# Design review: a minibinder for bacterial ketosteroid isomerase

Target, ketosteroid isomerase: MRPMDQQTGIAENKQVVLDFYAAGERGDMDSCLALLADDVTWTNIGTTRFSGTYAGKQAVVEQLLGPLFGLLKEGIASTLESLVAEGDMVVALTRGRAETLDGRPYNNSYCQVMRIRNGQIAAVREYFDTALTNDVFGPG

Starting binder, 68 residues: PALSEEEQRQFIEDFLAEAEEVFADDSDSEEARKRRRSIWNRFFGAAQLLEPEAFRELFRRLMEIARR

Predicted structure:
């Protein structure tokens, strides 16, 4: 029986995700990016202009984060509301606060399903309010 | 892109000089955190100004500075 080993592994996986959000909160994006595996996949659901699968850390930075944060004054301030974990998967429920360059609020709600591998985030599948995204940034 | 090739090189040089100054401050004050966040937000925004190759070069060099 391995309930202690499973719980230890789950706690470690949750800590990776907690460290990711804590680094973001303190402005330490290099630590956030270091917690992503080099071969991370990031999938945003839906058909918005930011939807799709970005394969590899370079693609996430160049094709997702750059275009999105380039439309915002100071990125997205995330509030972590809860975590649930099972095995190598951690699910984070968060709320974002952001403002577009012309002062419009962009306050989405997120469910981020993350697979953890070797102390890093290897996959993210992100669910969010796509109607809000299209309303603020235009359809994809 | 919004910038000519020469303007992109100058942008990159100026940006990295500022980033080196900002990241040399290893304090955990709220002001230092804001300055680091501002550098990263402006880095991501540079994707709109730079050719893809120049943006990748900026990213590589910024990560090198931030990891020191």
């Amino acid at each position: 029986m391995r309930p202690m080993d499973q719980q230890t592994g789950i706690a470690e996986n949750k800590q990776v995700v907690l460290d990711f959000y804590a680094a973001g909160e303190r402005g330490d994006m290099d630590s956030c990016l270091a917690l992503l595996a080099d071969d991370v996949t990031w999938t945003n659901i839906g058909t918005t202009r930011f939807s799709g699968t970005y394969a590899g850390k370079q693609a996430v930075v160049e094709q997702l984060l750059g275009p999105l944060f380039g439309l915002l004054k100071e990125g997205i301030a995330s509030t972590l509301e809860s975590l649930v974990a099972e095995g190598d998967m951690v699910v984070a429920l968060t709320r974002g606060r952001a403002e577009t360059l012309d002062g419009r609020p962009y306050n989405n709600s997120y469910c981020q399903v993350m697979r953890i591998r070797n102390g890093q985030i290897a996959a993210v599948r992100e669910y969010f309010d796509t109607a809000l995204t299209n309303d603020v940034f235009g359809p994809g | 892109p919004a910038l000519s090739e020469e303007e992109q090189r100058q942008f990159i040089e100026d940006f990295l000089a500022e980033a080196e100054e900002v990241f040399a401050d290893d304090s955990d004050s709220e002001e230092a955190r804001k300055r680091r966040r501002s550098i990263w937000n402006r880095f991501f925004g540079a994707a709109q100004l730079l050719e893809p190759e120049a943006f990748r070069e900026l990213f590589r060099r910024l990560m090198e500075i931030a990891r020191r």

The site is mostly helical. The target's Met29, Leu33, Val61, Leu65 and Phe69 form a hydrophobic patch, accompanied by acidic Glu25, Asp30, Glu62 and Glu74. The binder covers the patch with Trp40, Phe43 and Phe44 from helix 2, and Phe55, Phe59 and Met63 from helix 3.

All structures and effects on binding here come from a prediction model's assessment of the interface, not from measurement. Each variant is made from, and compared with, the best design so far, called the baseline.

## R36P + R37I

In binder helix 2, Arg36 grazes target Arg26 and Gly27, while Arg37 hydrogen-bonds to the target's Glu25 backbone and rests on Gly27. Predicted affinity falls. Pro36 contacts target Gly27, and Ile37 meets target Glu25 and Arg26, but binder Trp40 loses target Asp30 and Leu33. Proline may distort the helix, though the two effects cannot be separated.

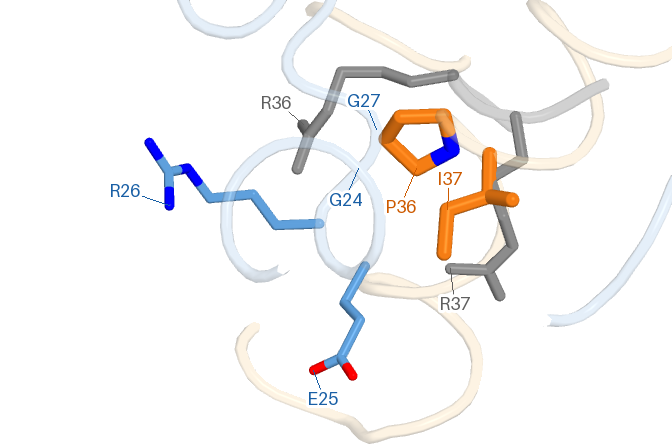
R36P + R37I near target Glu25, Arg26 and Gly27, with old side chains gray, new ones orange and target residues blue. Dashes in these pictures mark polar contacts in a single prediction; the description keeps to bonds found in a majority of the models.

## R37M + N41K

Binder Arg37 changes along with Asn41, which lies a turn further on and hydrogen-bonds to the target's Glu74 backbone. The pair is predicted to be tolerated, ranking about level, and the baseline stays. Met37 keeps the contact with target Gly27, while Lys41 bonds to the target's Leu72 backbone and touches Lys73, possibly offsetting the lost bonds.

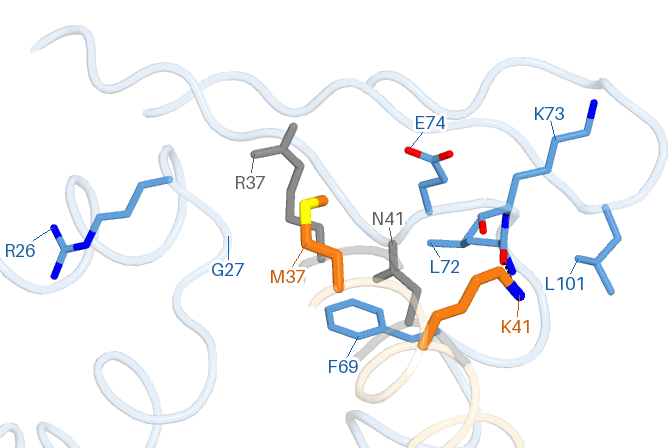
R37M + N41K near target Gly27, Leu72, Lys73 and Glu74.

## R36D

Binder Arg36, at the fringe of target Arg26 and Gly27, becomes aspartate. Predicted binding is weaker. Asp36 only brushes target Gly27; its charge may suit this acidic site poorly, and aspartate is also a weak helix former.

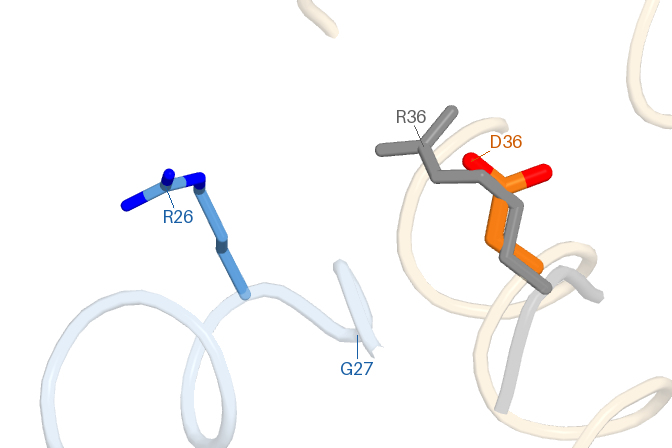
R36D beside target Arg26 and Gly27.

## R33T

Arg33 in binder helix 2 lies against target Arg26. With threonine there, predicted affinity is essentially unchanged, and the starting design remains the baseline. Thr33 hardly reaches that target residue, suggesting the contact matters little.

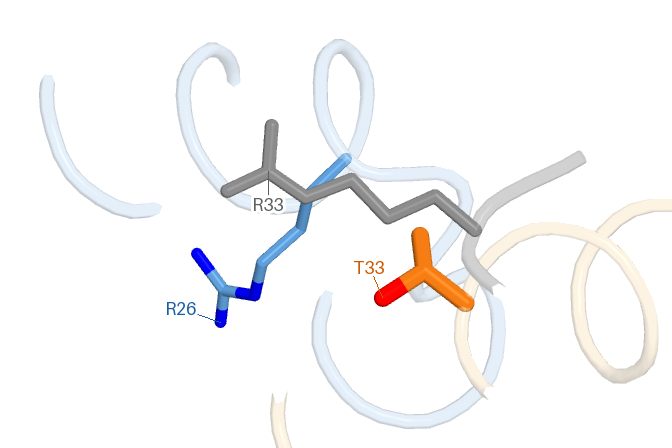
R33T beside target Arg26.

## R37K

Lysine replaces binder Arg37, which contacts target Gly27 and the Glu25 backbone. The variant ranks higher and becomes the baseline. Lys37 keeps the positive charge and the contact with target Gly27 but loses the hydrogen bond, so the contacts do not explain the gain.

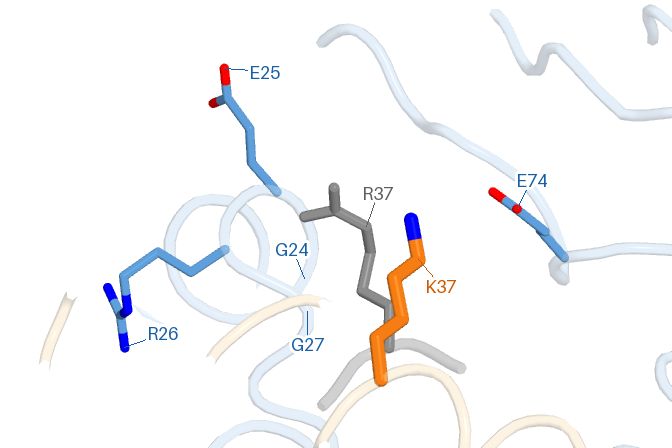
R37K near target Glu25, Arg26 and Gly27.

## F44I + G45A

In binder helix 2, Phe44 sits against target Met29, Leu65, Gly66 and Phe69, and Gly45 just reaches target Gly70. Predicted affinity rises, and both changes carry forward.

Ile44 contacts target Leu65 and Phe69, and Ala45 joins it on Phe69. The pose shifts: binder Arg36 now bonds to the target's Arg26 backbone and Lys37 meets target Glu25, while binder Phe43 and Ala47 lose contacts. A smaller residue at 44 may let the helix reseat, and alanine may stiffen it, but neither change is tested alone.

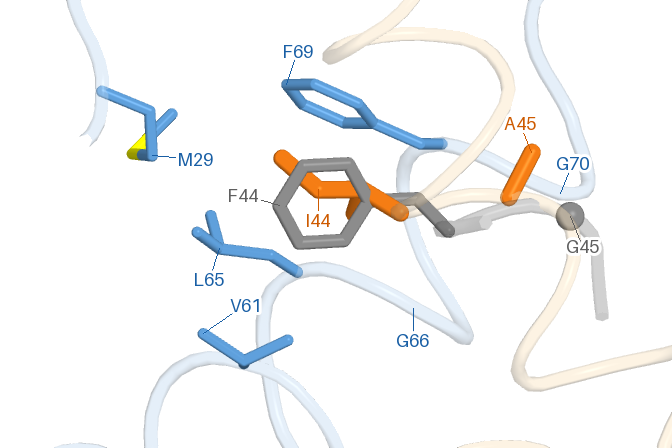
F44I + G45A among target Met29, Leu65, Gly66, Phe69 and Gly70.

## N41S + F55K

Binder Asn41 bonds to the target's Glu74 backbone and touches Gly75; Phe55, in binder helix 3, covers target Val61 and Glu62. Predicted binding is far weaker, and the binder cannot be placed reliably. Serine may be too short for the bond, lysine may fit poorly against valine, or both.

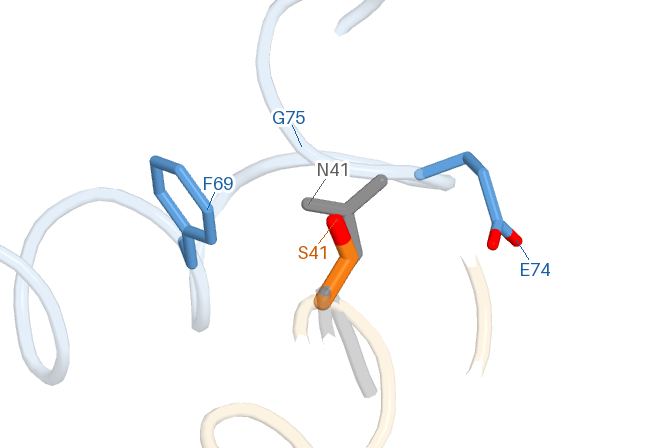
N41S, laid onto the baseline's pose, near target Phe69, Glu74 and Gly75.

## N41L

Binder Asn41, against the target's Glu74–Gly75 loop, now changes alone. The variant ranks far lower and yields no dependable pose. Leucine is similar in size but its side chain cannot hydrogen-bond. Together with the tolerated Lys41 variant, this suggests that a bond to the loop's backbone matters.

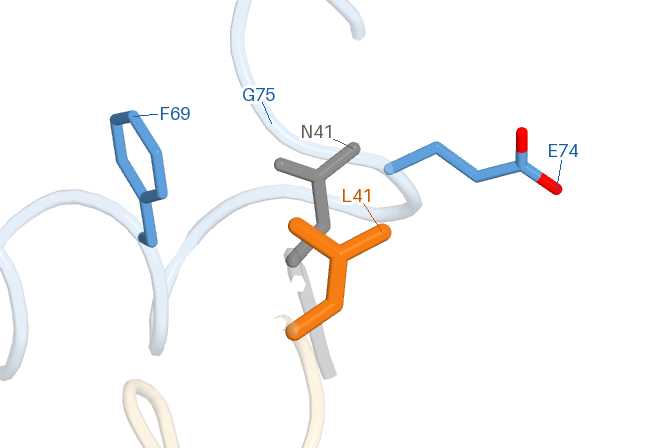
N41L near target Phe69, Glu74 and Gly75.

## K37E

In this baseline, binder Lys37 forms a salt bridge with target Glu25 and bonds to its backbone. Reversing the charge is predicted to be severely damaging. The binder's placement becomes uncertain, plausibly through repulsion between the glutamates.

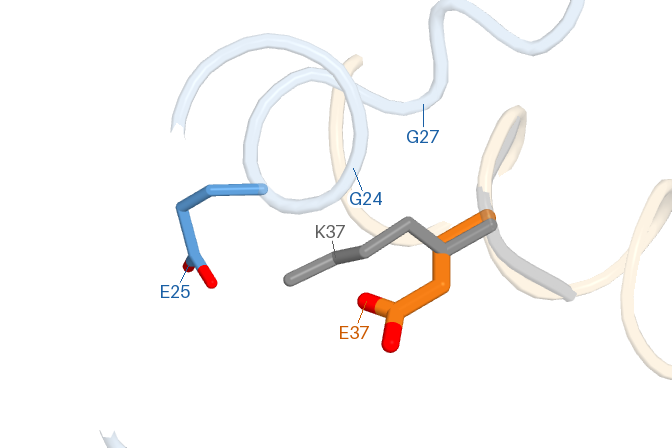
K37E, laid onto the baseline's pose, near target Gly24, Glu25 and Gly27.

## R42K

Arg42 in binder helix 2 makes only glancing contact with target Glu74. The lysine variant is predicted to bind worse. Both the charge and the marginal contact persist, leaving no clear structural explanation.

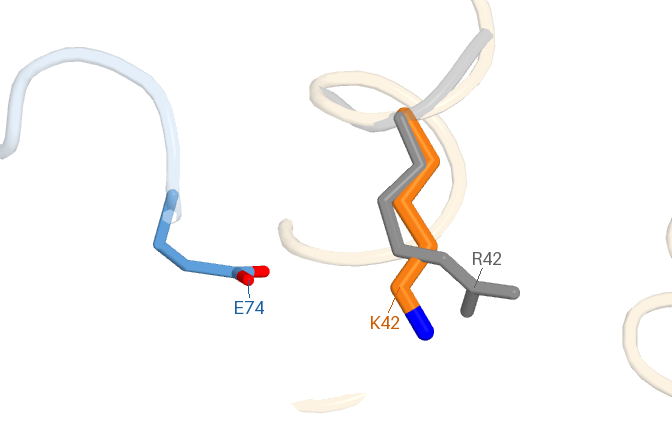
R42K beside target Glu74.

## Q48M

Gln48, late in binder helix 2, rests on target Gly66 and Pro67. Predicted affinity falls with methionine. Met48 touches the same residues, so the contacts give no reason, although a polar amide may suit this position better.

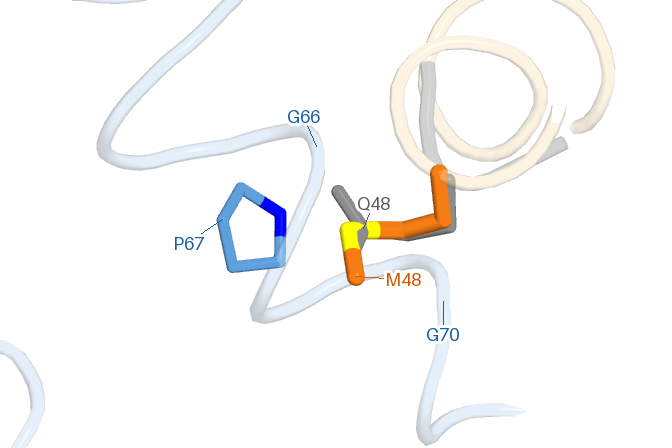
Q48M near target Gly66, Pro67 and Gly70.

## F55Y + F59Y

In binder helix 3, Phe55 covers target Val61 and Glu62, and Phe59 meets target Leu33. The double tyrosine variant ranks lower. Both rings keep their partners, while binder Arg56 loses target Gln58. Hydroxyls may be costly against hydrophobic side chains, though either position could be responsible.

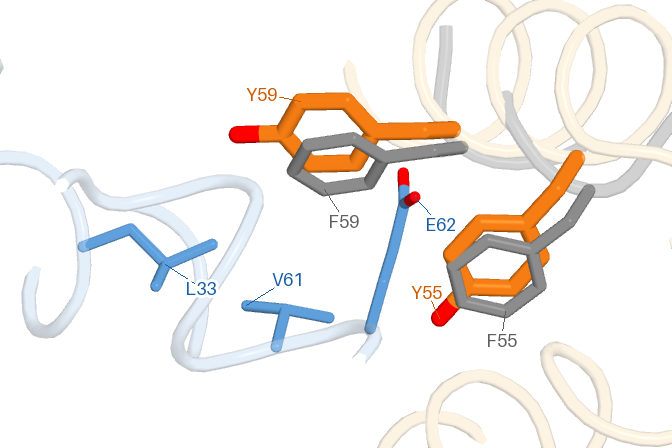
F55Y + F59Y against target Leu33, Val61 and Glu62.

## Q48W

Tryptophan replaces binder Gln48 over target Gly66 and Pro67. Predicted binding is much weaker. Trp48 keeps target Pro67 but trades Gly66 for Gly70. As with methionine, lost polarity may hurt, and the bulky ring may add to the cost.

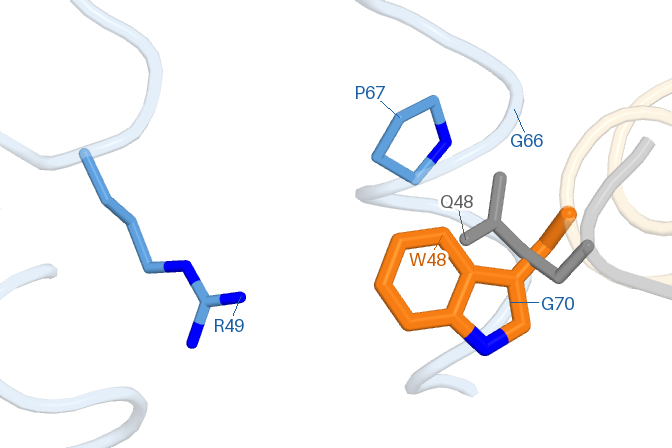
Q48W near target Gly66, Pro67 and Gly70.

## R42Y

Binder Arg42, which skims target Glu74, becomes tyrosine. Predicted affinity falls sharply, and no trustworthy pose emerges. Losing a positive charge near glutamate may contribute, but lysine also ranks lower, so arginine's reach or shape may matter too.

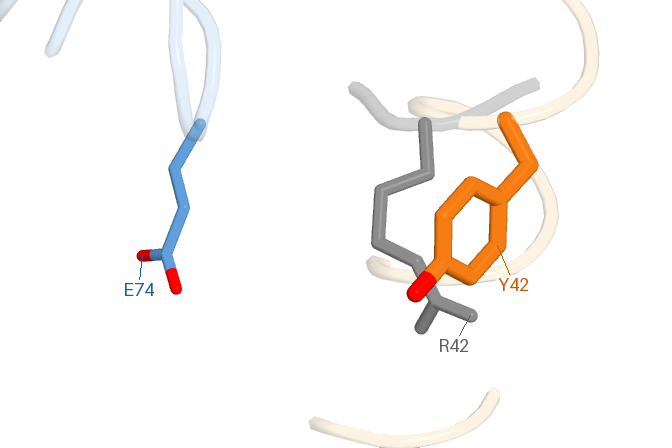
R42Y beside target Glu74.

## K37R

Binder Lys37, paired with target Glu25, returns to the original arginine. The change is predicted to be advantageous and is kept. Arg37 makes the same salt bridge and backbone bond as lysine, so contacts alone do not explain the gain. The starting arginine lacks that salt bridge, and the pose shift accompanying F44I + G45A may have reversed the preference.

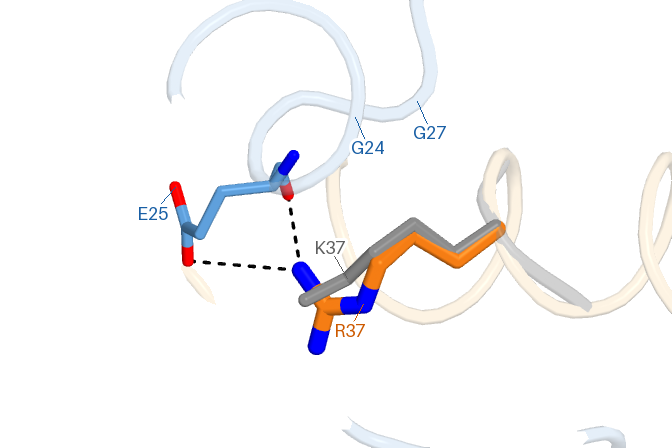
K37R near target Gly24, Glu25 and Gly27.

## R36Q + S38H

Binder Arg36 bonds to the target's Arg26 backbone and touches Gly27, while Ser38 in the same binder helix bonds to target Glu74. The variant is predicted to bind far worse, with no reliable placement. Disrupting either bond could be the cause.

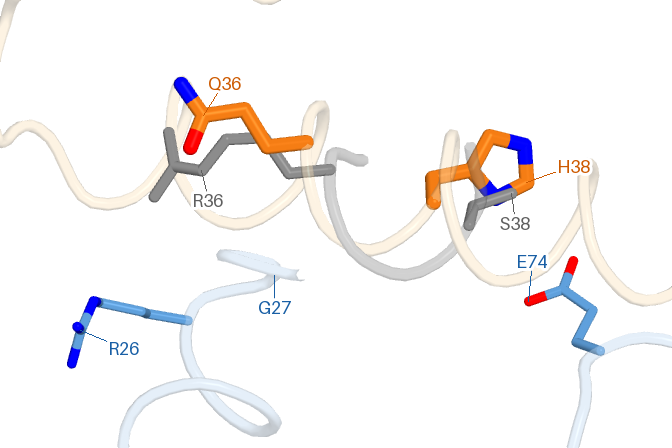
R36Q + S38H near target Arg26, Gly27 and Glu74.

## The resulting design

The best design is the K37R variant, which ranks far higher than the start. With position 37 restored, it differs from the start only by F44I + G45A.

Final binder: PALSEEEQRQFIEDFLAEAEEVFADDSDSEEARKRRRSIWNRFIAAAQLLEPEAFRELFRRLMEIARR

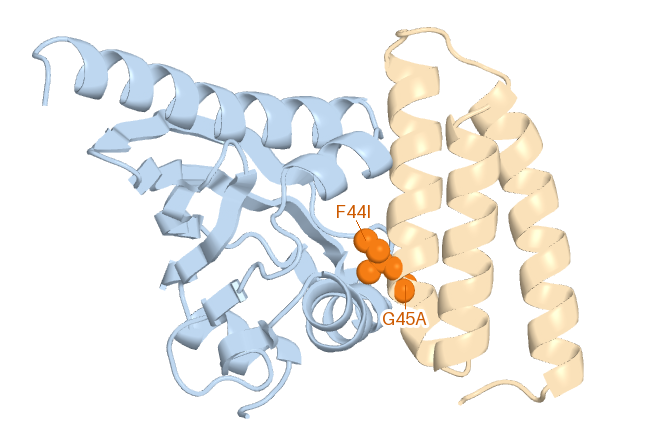
The final complex, with the target pale blue, the binder pale orange and the F44I + G45A side chains as orange spheres.

## What this target wants from a binder

The predictions favor a compact hydrophobic pair, binder Ile44 and Ala45, over target Leu65 and Phe69. Binder Trp40, never varied, covers target Met29. Binder Phe55 and Phe59 meet target Val61 and Leu33, and are preferred to a pair of tyrosines.

Around this core, they favor positive charges and hydrogen-bond donors: binder Arg36 toward the target's Arg26 backbone, Arg37 toward target Glu25, and Ser38, Asn41 and Arg42 toward target Glu74. Binder Gln48 is preferred over target Gly66 and Pro67, while position 33 appears permissive, at least in the starting pose.

The predictions disfavor acidic residues at binder positions 36 and 37, leucine at 41, lysine or tyrosine at 42, and large hydrophobic residues at 48. The choice between lysine and arginine at 37 depends on the surrounding design, so it is worth retesting whenever the pose moves.